# Tuning a minibinder against a DUF3846 protein

The target is a DUF3846 domain-containing protein from Mycobacteriaceae.

Target sequence: MSLVKALVLTPYDQQLPNLPIVTIDTDNGGLRAIVGGWLEHIYGELGGDEVTVIVNEEGLKWGLPPNRLASSLIRELAPPEQSNLIGTAVVVGLKDDEYIDVTDQVIEWYRSVSQQ

Starting binder: MRRREERRRAYLQALFVLVVLLLSSMSGGEVVAGMNEDGEPEAYLETDDDAQVLDLDELVERHRSSPLYRSLMAAVERYFFRQ

Computed backbone of the complex, before any changes:
Amino acid sequence: MSLVKALVLTPYDQQLPNLPIVTIDTDNGGLRAIVGGWLEHIYGELGGDEVTVIVNEEGLKWGLPPNRLASSLIRELAPPEQSNLIGTAVVVGLKDDEYIDVTDQVIEWYRSVSQQ
Amino acid sequence: MRRREERRRAYLQALFVLVVLLLSSMSGGEVVAGMNEDGEPEAYLETDDDAQVLDLDELVERHRSSPLYRSLMAAVERYFFRQ
């Protein structure tokens, strides 16, 4: 059992009173449960910290909606990614090729864009 | 490709995610997303001694009248039932 706190970005315009943080059992298919299919990873750095954004590889086949918030995040990464992400996205940190809890840099990014 | 079945699966997946987000915002304990032995999404409450599988249908029924749950359901329904 490997529990990782993730920022979960959905395309459904829901309002929550707290940050959309979910604990995920990464050894027990928790990433697939949230993403809804096979995982596709986008890698980059934010503020010097490694980050991965994880989506359903087959999001278009599933008819999932575009995720504008997650797409804007990957444009902020180093190197920036111009792809348009589809469906629910999971954002976690990376260290030594292992998932770690979502970084404070990502949380700060989320707070800045959600205060618009 | 079965478009209707894929849309139903996408709807159920969206519900799972939003219910887990709701429970995580309301719970005093650690709500964890995973999968059961049949490969179906499952949520459980993690404690120091145990992991207790949550009955999502019962929790949804218990909270279906809450303003937060209604708001989340409206967001999902707006996307999936516009047509």

All structures and binding outcomes here are computed predictions, not laboratory measurements.

## The binder's first strand and first helix

Round 1 tries M1Q+A33F+M35V. In the binder, Met1 has no steady partner, Ala33 pairs backbones with target Thr23 and Asp25, and Met35 bonds to target Asn28 while covering Gly29, Arg32 and Ala33. Predicted affinity falls, so the starting design stays. The backbone pairing survives and Phe33 adds target Val22, but Val35 loses target Arg32 and Ala33. Crowding at position 33 or reduced reach at 35 could be responsible.

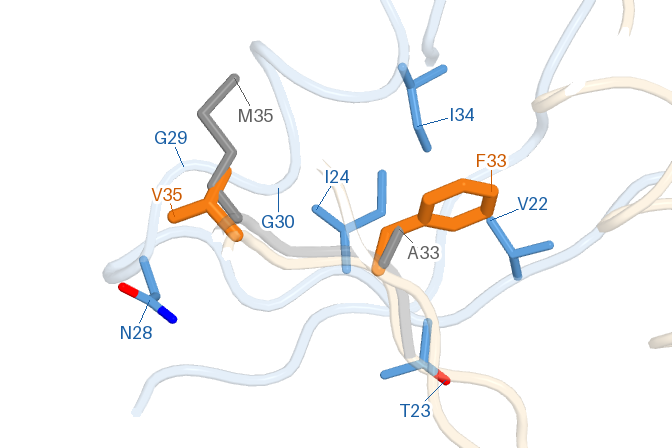
A33F+M35V near target Val22, Thr23 and Asn28, with old side chains gray, new ones orange and target residues blue. Dashes in these pictures mark polar contacts in a single prediction; the description keeps to bonds found in a majority of the models.

Round 2 makes A10L+Q13H. Ala10 grazes target Trp62 and Leu64, while Gln13 hydrogen-bonds to the backbone of target Ile34. Predicted affinity holds level, and neither mutation is kept. Leu10 sits against both hydrophobic residues, and His13 bonds to the target backbone at Ala33, Ile34 and Gly36. The extra contacts bring no apparent benefit.

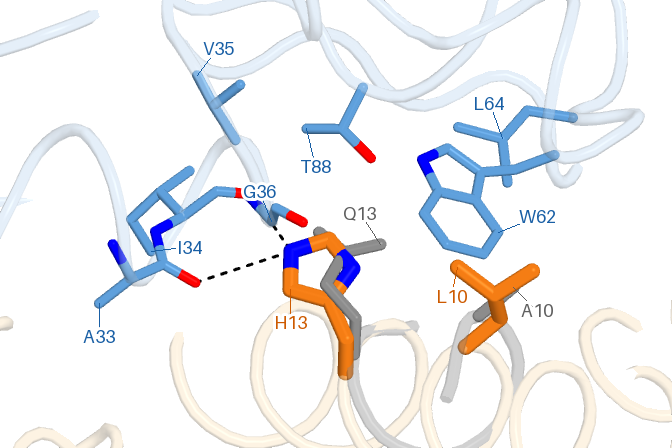
A10L+Q13H beside target Ile34, Gly36, Trp62 and Leu64.

In round 3, L21I+A75M alters Leu21, which lies against target Leu16, Pro20 and Val22, and Ala75, which touches target Gln14. The pair is predicted to be harmless but is not adopted. Ile21 trades target Val22 for Val8, and Met75 meets target Asp13. A similarly sized aliphatic residue apparently fits at position 21.

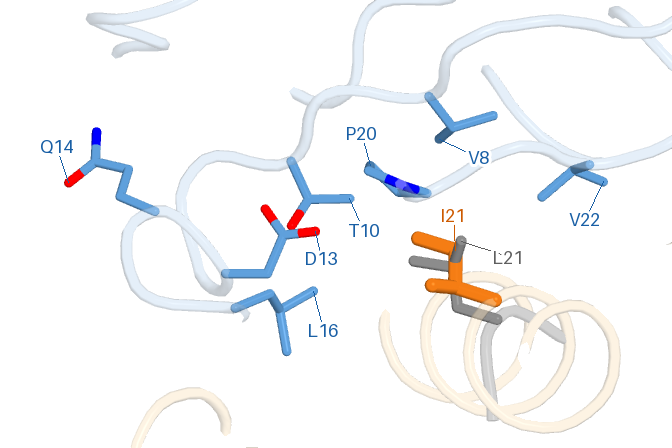
L21I among target Val8, Leu16, Pro20 and Val22.

Round 4 tests A10L+Q13F+S24A, revisiting Ala10 and the backbone-bonding Gln13 along with Ser24, which skims target Ile21. Predicted binding is essentially unchanged, and the starting design remains. Leu10 again meets target Trp62 and Leu64, Phe13 rests on target Ala33 and Gly36, and Ala24 stays peripheral. Added nonpolar contact may offset the lost hydrogen bond.

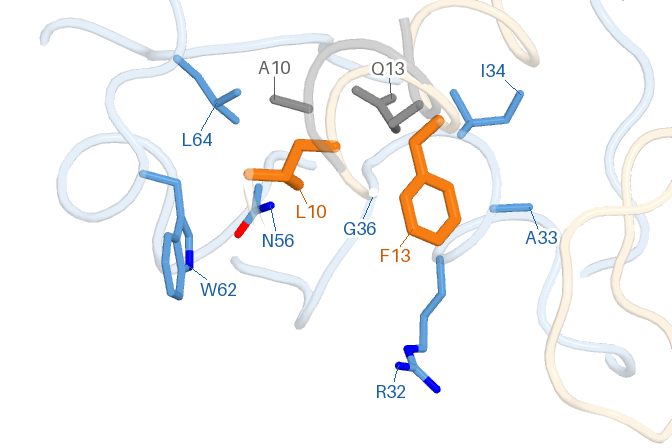
A10L+Q13F near target Ala33, Gly36, Trp62 and Leu64.

## Around the target's Tyr12–Pro20 loop

Round 5 introduces S25Q+V76M. Ser25 bonds through its backbone to target Asn18, while Val76 has no lasting target contact. Predicted affinity rises, making this the best design so far. Gln25 keeps that bond, lies against target Leu16 and Asn18, and adds hydrogen bonds to the Asn18 and Leu19 backbone. Met76 reaches target Tyr12. Both longer side chains plausibly grip loop surface that was out of reach, though their contributions cannot be separated.

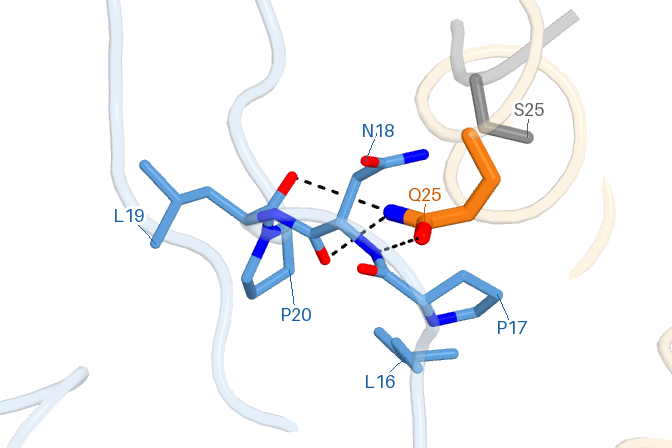
S25Q beside target Leu16, Asn18 and Leu19.

Round 6 applies V32A+A75S. Val32 contacts target Thr23 and Asp25, and Ala75 now only brushes target Tyr12 and Asp13. Expected affinity hardly moves, so both mutations are left behind. Ala32 retains only Thr23, while Ser75 bonds to the target's Asp13 backbone. A small loss and gain may cancel.

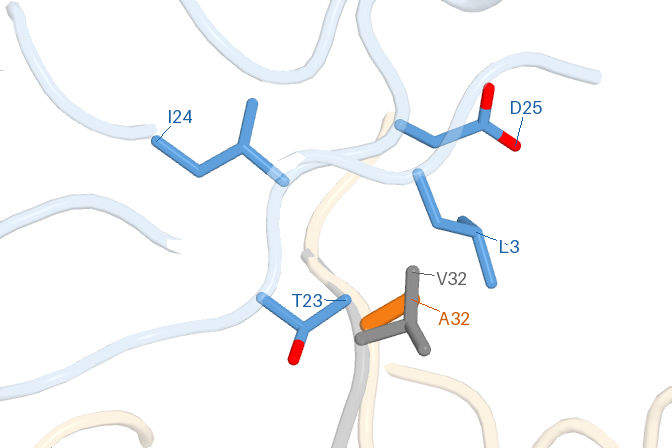
V32A near target Leu3, Thr23 and Asp25.

Round 7 combines R2P+A14S+L72A. Arg2 has no stable partner, Ala14 lightly touches target Tyr12, and Leu72 leans on target Asp13 and Leu16. The trio is predicted to strengthen binding and is carried forward. Pro2 meets target Trp62 and Gly63, Ser14 hydrogen-bonds to target Tyr12, and the Ala72 backbone bonds to target Gln14. The hydroxyl may suit tyrosine's polar tip, and alanine may let the loop approach, but no mutation is tested alone.

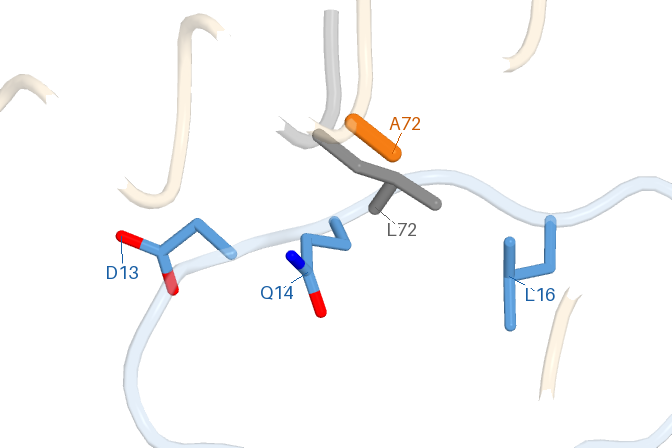
L72A beside target Asp13, Gln14 and Leu16.

## The central hydrophobic patch and its flanks

Round 8 tries M35L+Y79H. Met35 spans target Gly29, Arg32 and Ala33, while Tyr79 contacts target Tyr12 and Pro65. This is a poorer predicted binder and is dropped. Leu35 loses target Arg32, and His79 leaves Tyr12 for target Gly63 and Leu64. As in round 1, a branched replacement seems to lack methionine's reach, although losing the Tyr12 contact could matter as much.

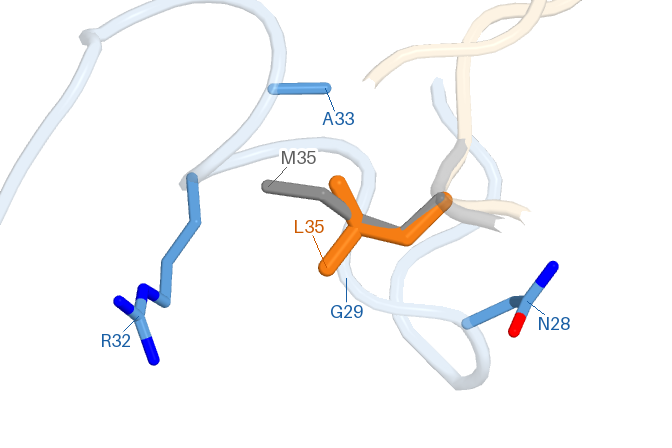
M35L near target Asn28, Gly29, Arg32 and Ala33.

Round 9 makes L21F+V31I+E46N. Leu21 nestles among target Val8, Leu16, Pro20 and Val22, Val31 grazes target Thr23, and Glu46 touches target Met1. Predicted affinity falls sharply, and the set is discarded. Phe21 gains target Pro17 but loses Val8 and Leu16, while Ile31 and Asn46 make only glancing contact. The ring may be too bulky here, since nearby binder Gln25 also loses part of its hold.

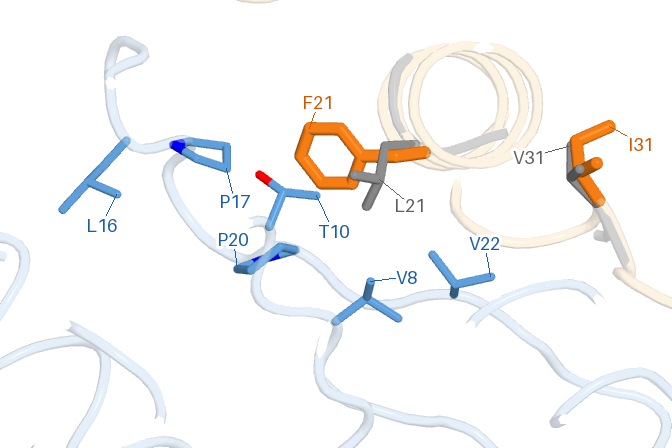
L21F+V31I with target Val8, Pro17, Pro20 and Val22.

In round 10, L68F+F80Y replaces Leu68, which rests on target Leu16 and Pro17, and Phe80, which rests on target Tyr12. The pair is expected to reduce affinity and is not kept. Phe68 retains only Leu16, and Tyr80 hydrogen-bonds to Tyr12 instead of lying against it. Binder Ala72 also loses target Gln14, suggesting that the larger residues disturb the third helix's fit.

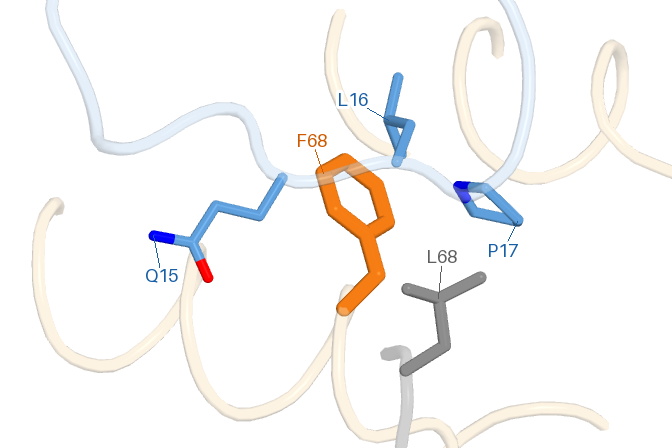
L68F beside target Gln15, Leu16 and Pro17.

Round 11 tests F16Q+L18I. Phe16 covers target Ala33, whereas Leu18 scarcely reaches target Gln14. The combination is predicted to be very harmful and is rejected. Gln16 has no steady contact, and although Ile18 finds target Val8, Thr10 and Ile34, the binder shifts and its Gln13 loses both bonds to the target backbone. Removing the aromatic contact or putting a beta-branched residue in the helix may unseat it.

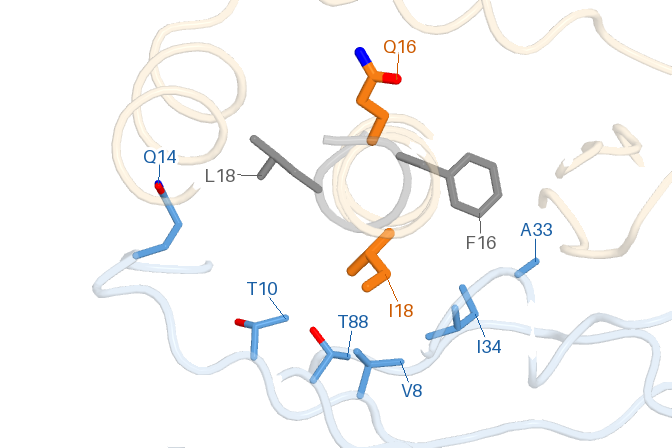
F16Q+L18I near target Val8, Thr10, Ala33 and Ile34.

Round 12 applies L21K+S24A+F80Y. Leu21 occupies its hydrophobic patch, Ser24 skims target Ile21 and Val22, and Phe80 contacts target Tyr12. Predicted binding weakens greatly, so the round 7 design stands. Lys21 forms a salt bridge with target Asp13 and bonds to the Val8 backbone, and Ala24 meets target Val22. Tyr80 only brushes Tyr12, which binder Ser14 loses altogether. Burying a charge may cost more than the new bonds repay.

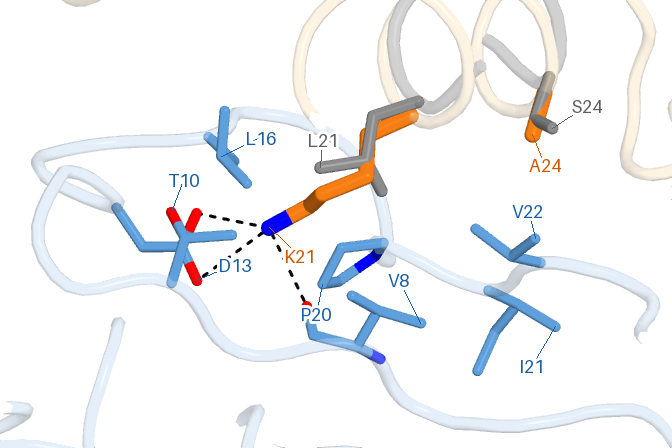
L21K+S24A among target Val8, Asp13, Pro20 and Val22.

## The target's Thr23 strand, N-terminus and loops

Round 13 introduces E30D+A51M. Glu30 touches and hydrogen-bonds to target Thr23, while Ala51 has no consistent partner. The pair is expected to enhance affinity and joins the best design so far. Asp30 makes no steady contact, but the backbone of binder Gly29 now bonds to Thr23, and Met51 reaches target Met1. The gain could come from a resettled binder loop, the new nonpolar contact, or both.

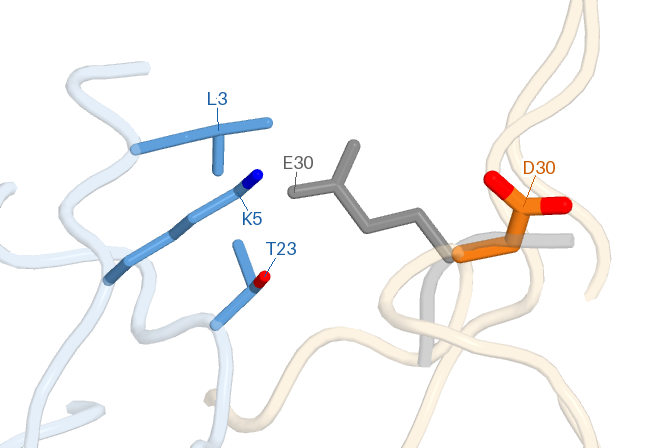
E30D near target Leu3, Lys5 and Thr23.

Round 14 tries A10Y+S24W+M51Y. Ala10 now sits against target Trp62, Ser24 borders target Ile21 and Val22, and Met51 touches target Met1. Predicted affinity drops, and none is retained. Tyr10 swaps Trp62 for target Leu64, Trp24 covers Ile21 and Val22 and bonds to target Thr23, and Tyr51 keeps Met1. Binder Gly29 loses its Thr23 bond, so the large rings may displace useful contacts.

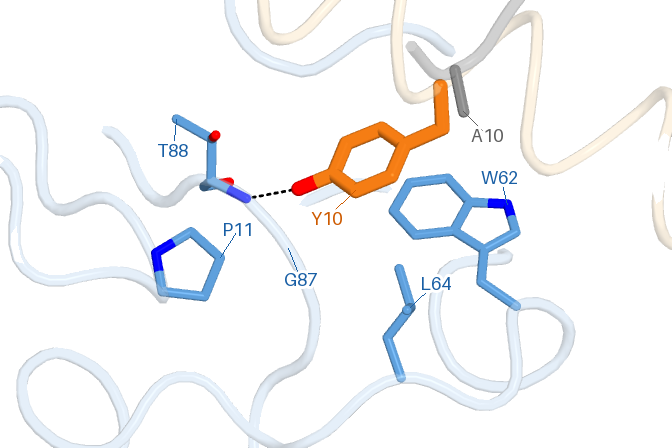
A10Y beside target Pro11, Trp62 and Leu64.

Round 15 makes L21F+Q25E. Leu21 contacts target Val8, Pro20 and Val22, and Gln25 bonds to the target backbone at Asn18 and Leu19. The result, a far poorer predicted binder, is set aside. Phe21 again loses Val8, and Glu25 merely grazes Leu19. Charged glutamate cannot donate hydrogen bonds to backbone carbonyls as glutamine can, which probably compounds an awkward aromatic fit.

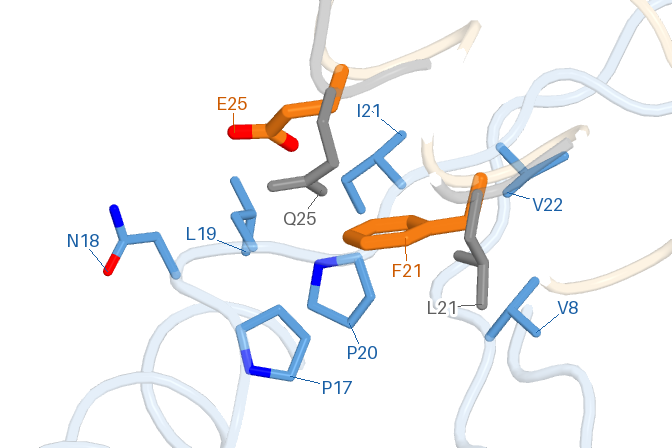
L21F+Q25E near target Val8, Asn18, Leu19 and Pro20.

Round 16 tests M51I+M76I+Y79L. Met51 touches target Met1, Met76 touches target Tyr12, and Tyr79 meets both target Tyr12 and Pro65. Predicted affinity falls steeply, and the mutations are dropped. All three replacements keep their partners, so those contacts do not explain the loss. Altered shape may matter, as binder Ala72 and Ala75 each lose an interaction with target Gln14.

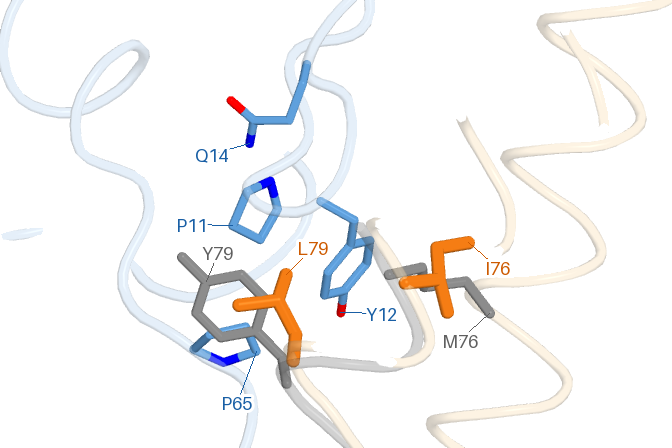
M76I+Y79L beside target Tyr12, Gln14 and Pro65.

## The whole interface

The best design overall comes from round 13 and carries R2P+A14S+S25Q+E30D+A51M+L72A+V76M. It is a far better predicted binder than the starting design, and its interface is modelled with confidence.

Final binder: MPRREERRRAYLQSLFVLVVLLLSQMSGGDVVAGMNEDGEPEAYLETDDDMQVLDLDELVERHRSSPLYRSAMAAMERYFFRQ

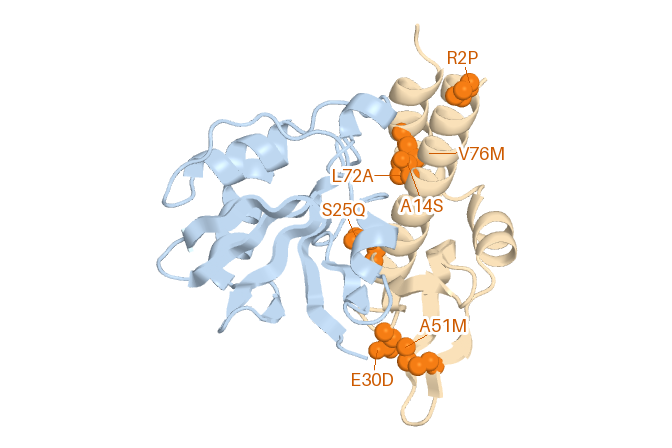
The final complex, with the target pale blue, the binder pale orange and side chains that differ from the start as orange spheres.

The predictions favor a binder that holds the target's Tyr12–Pro20 loop at several points. Binder Met76, Tyr79 and Phe80 surround target Tyr12 with flexible nonpolar and aromatic surface, while Ser14 offers it a hydroxyl. A small Ala72 sits against target Gln14, and the Gln25 amide bonds to the loop's backbone.

Centrally, they favor leucine or isoleucine at binder position 21, with Val17 and Phe16 covering target Ile34 and Ala33. Along the binder's strands, they favor a small, backbone-paired Ala33 and long, flexible methionines at 35 and 51.

Because mutations come in groups, the cautions are inferences: avoid a ring or charge at binder position 21, an acid at 25, branched replacements for the interface methionines, and giving up Phe16, Tyr79 or Phe80. Extra contacts alone do not reliably raise predicted affinity.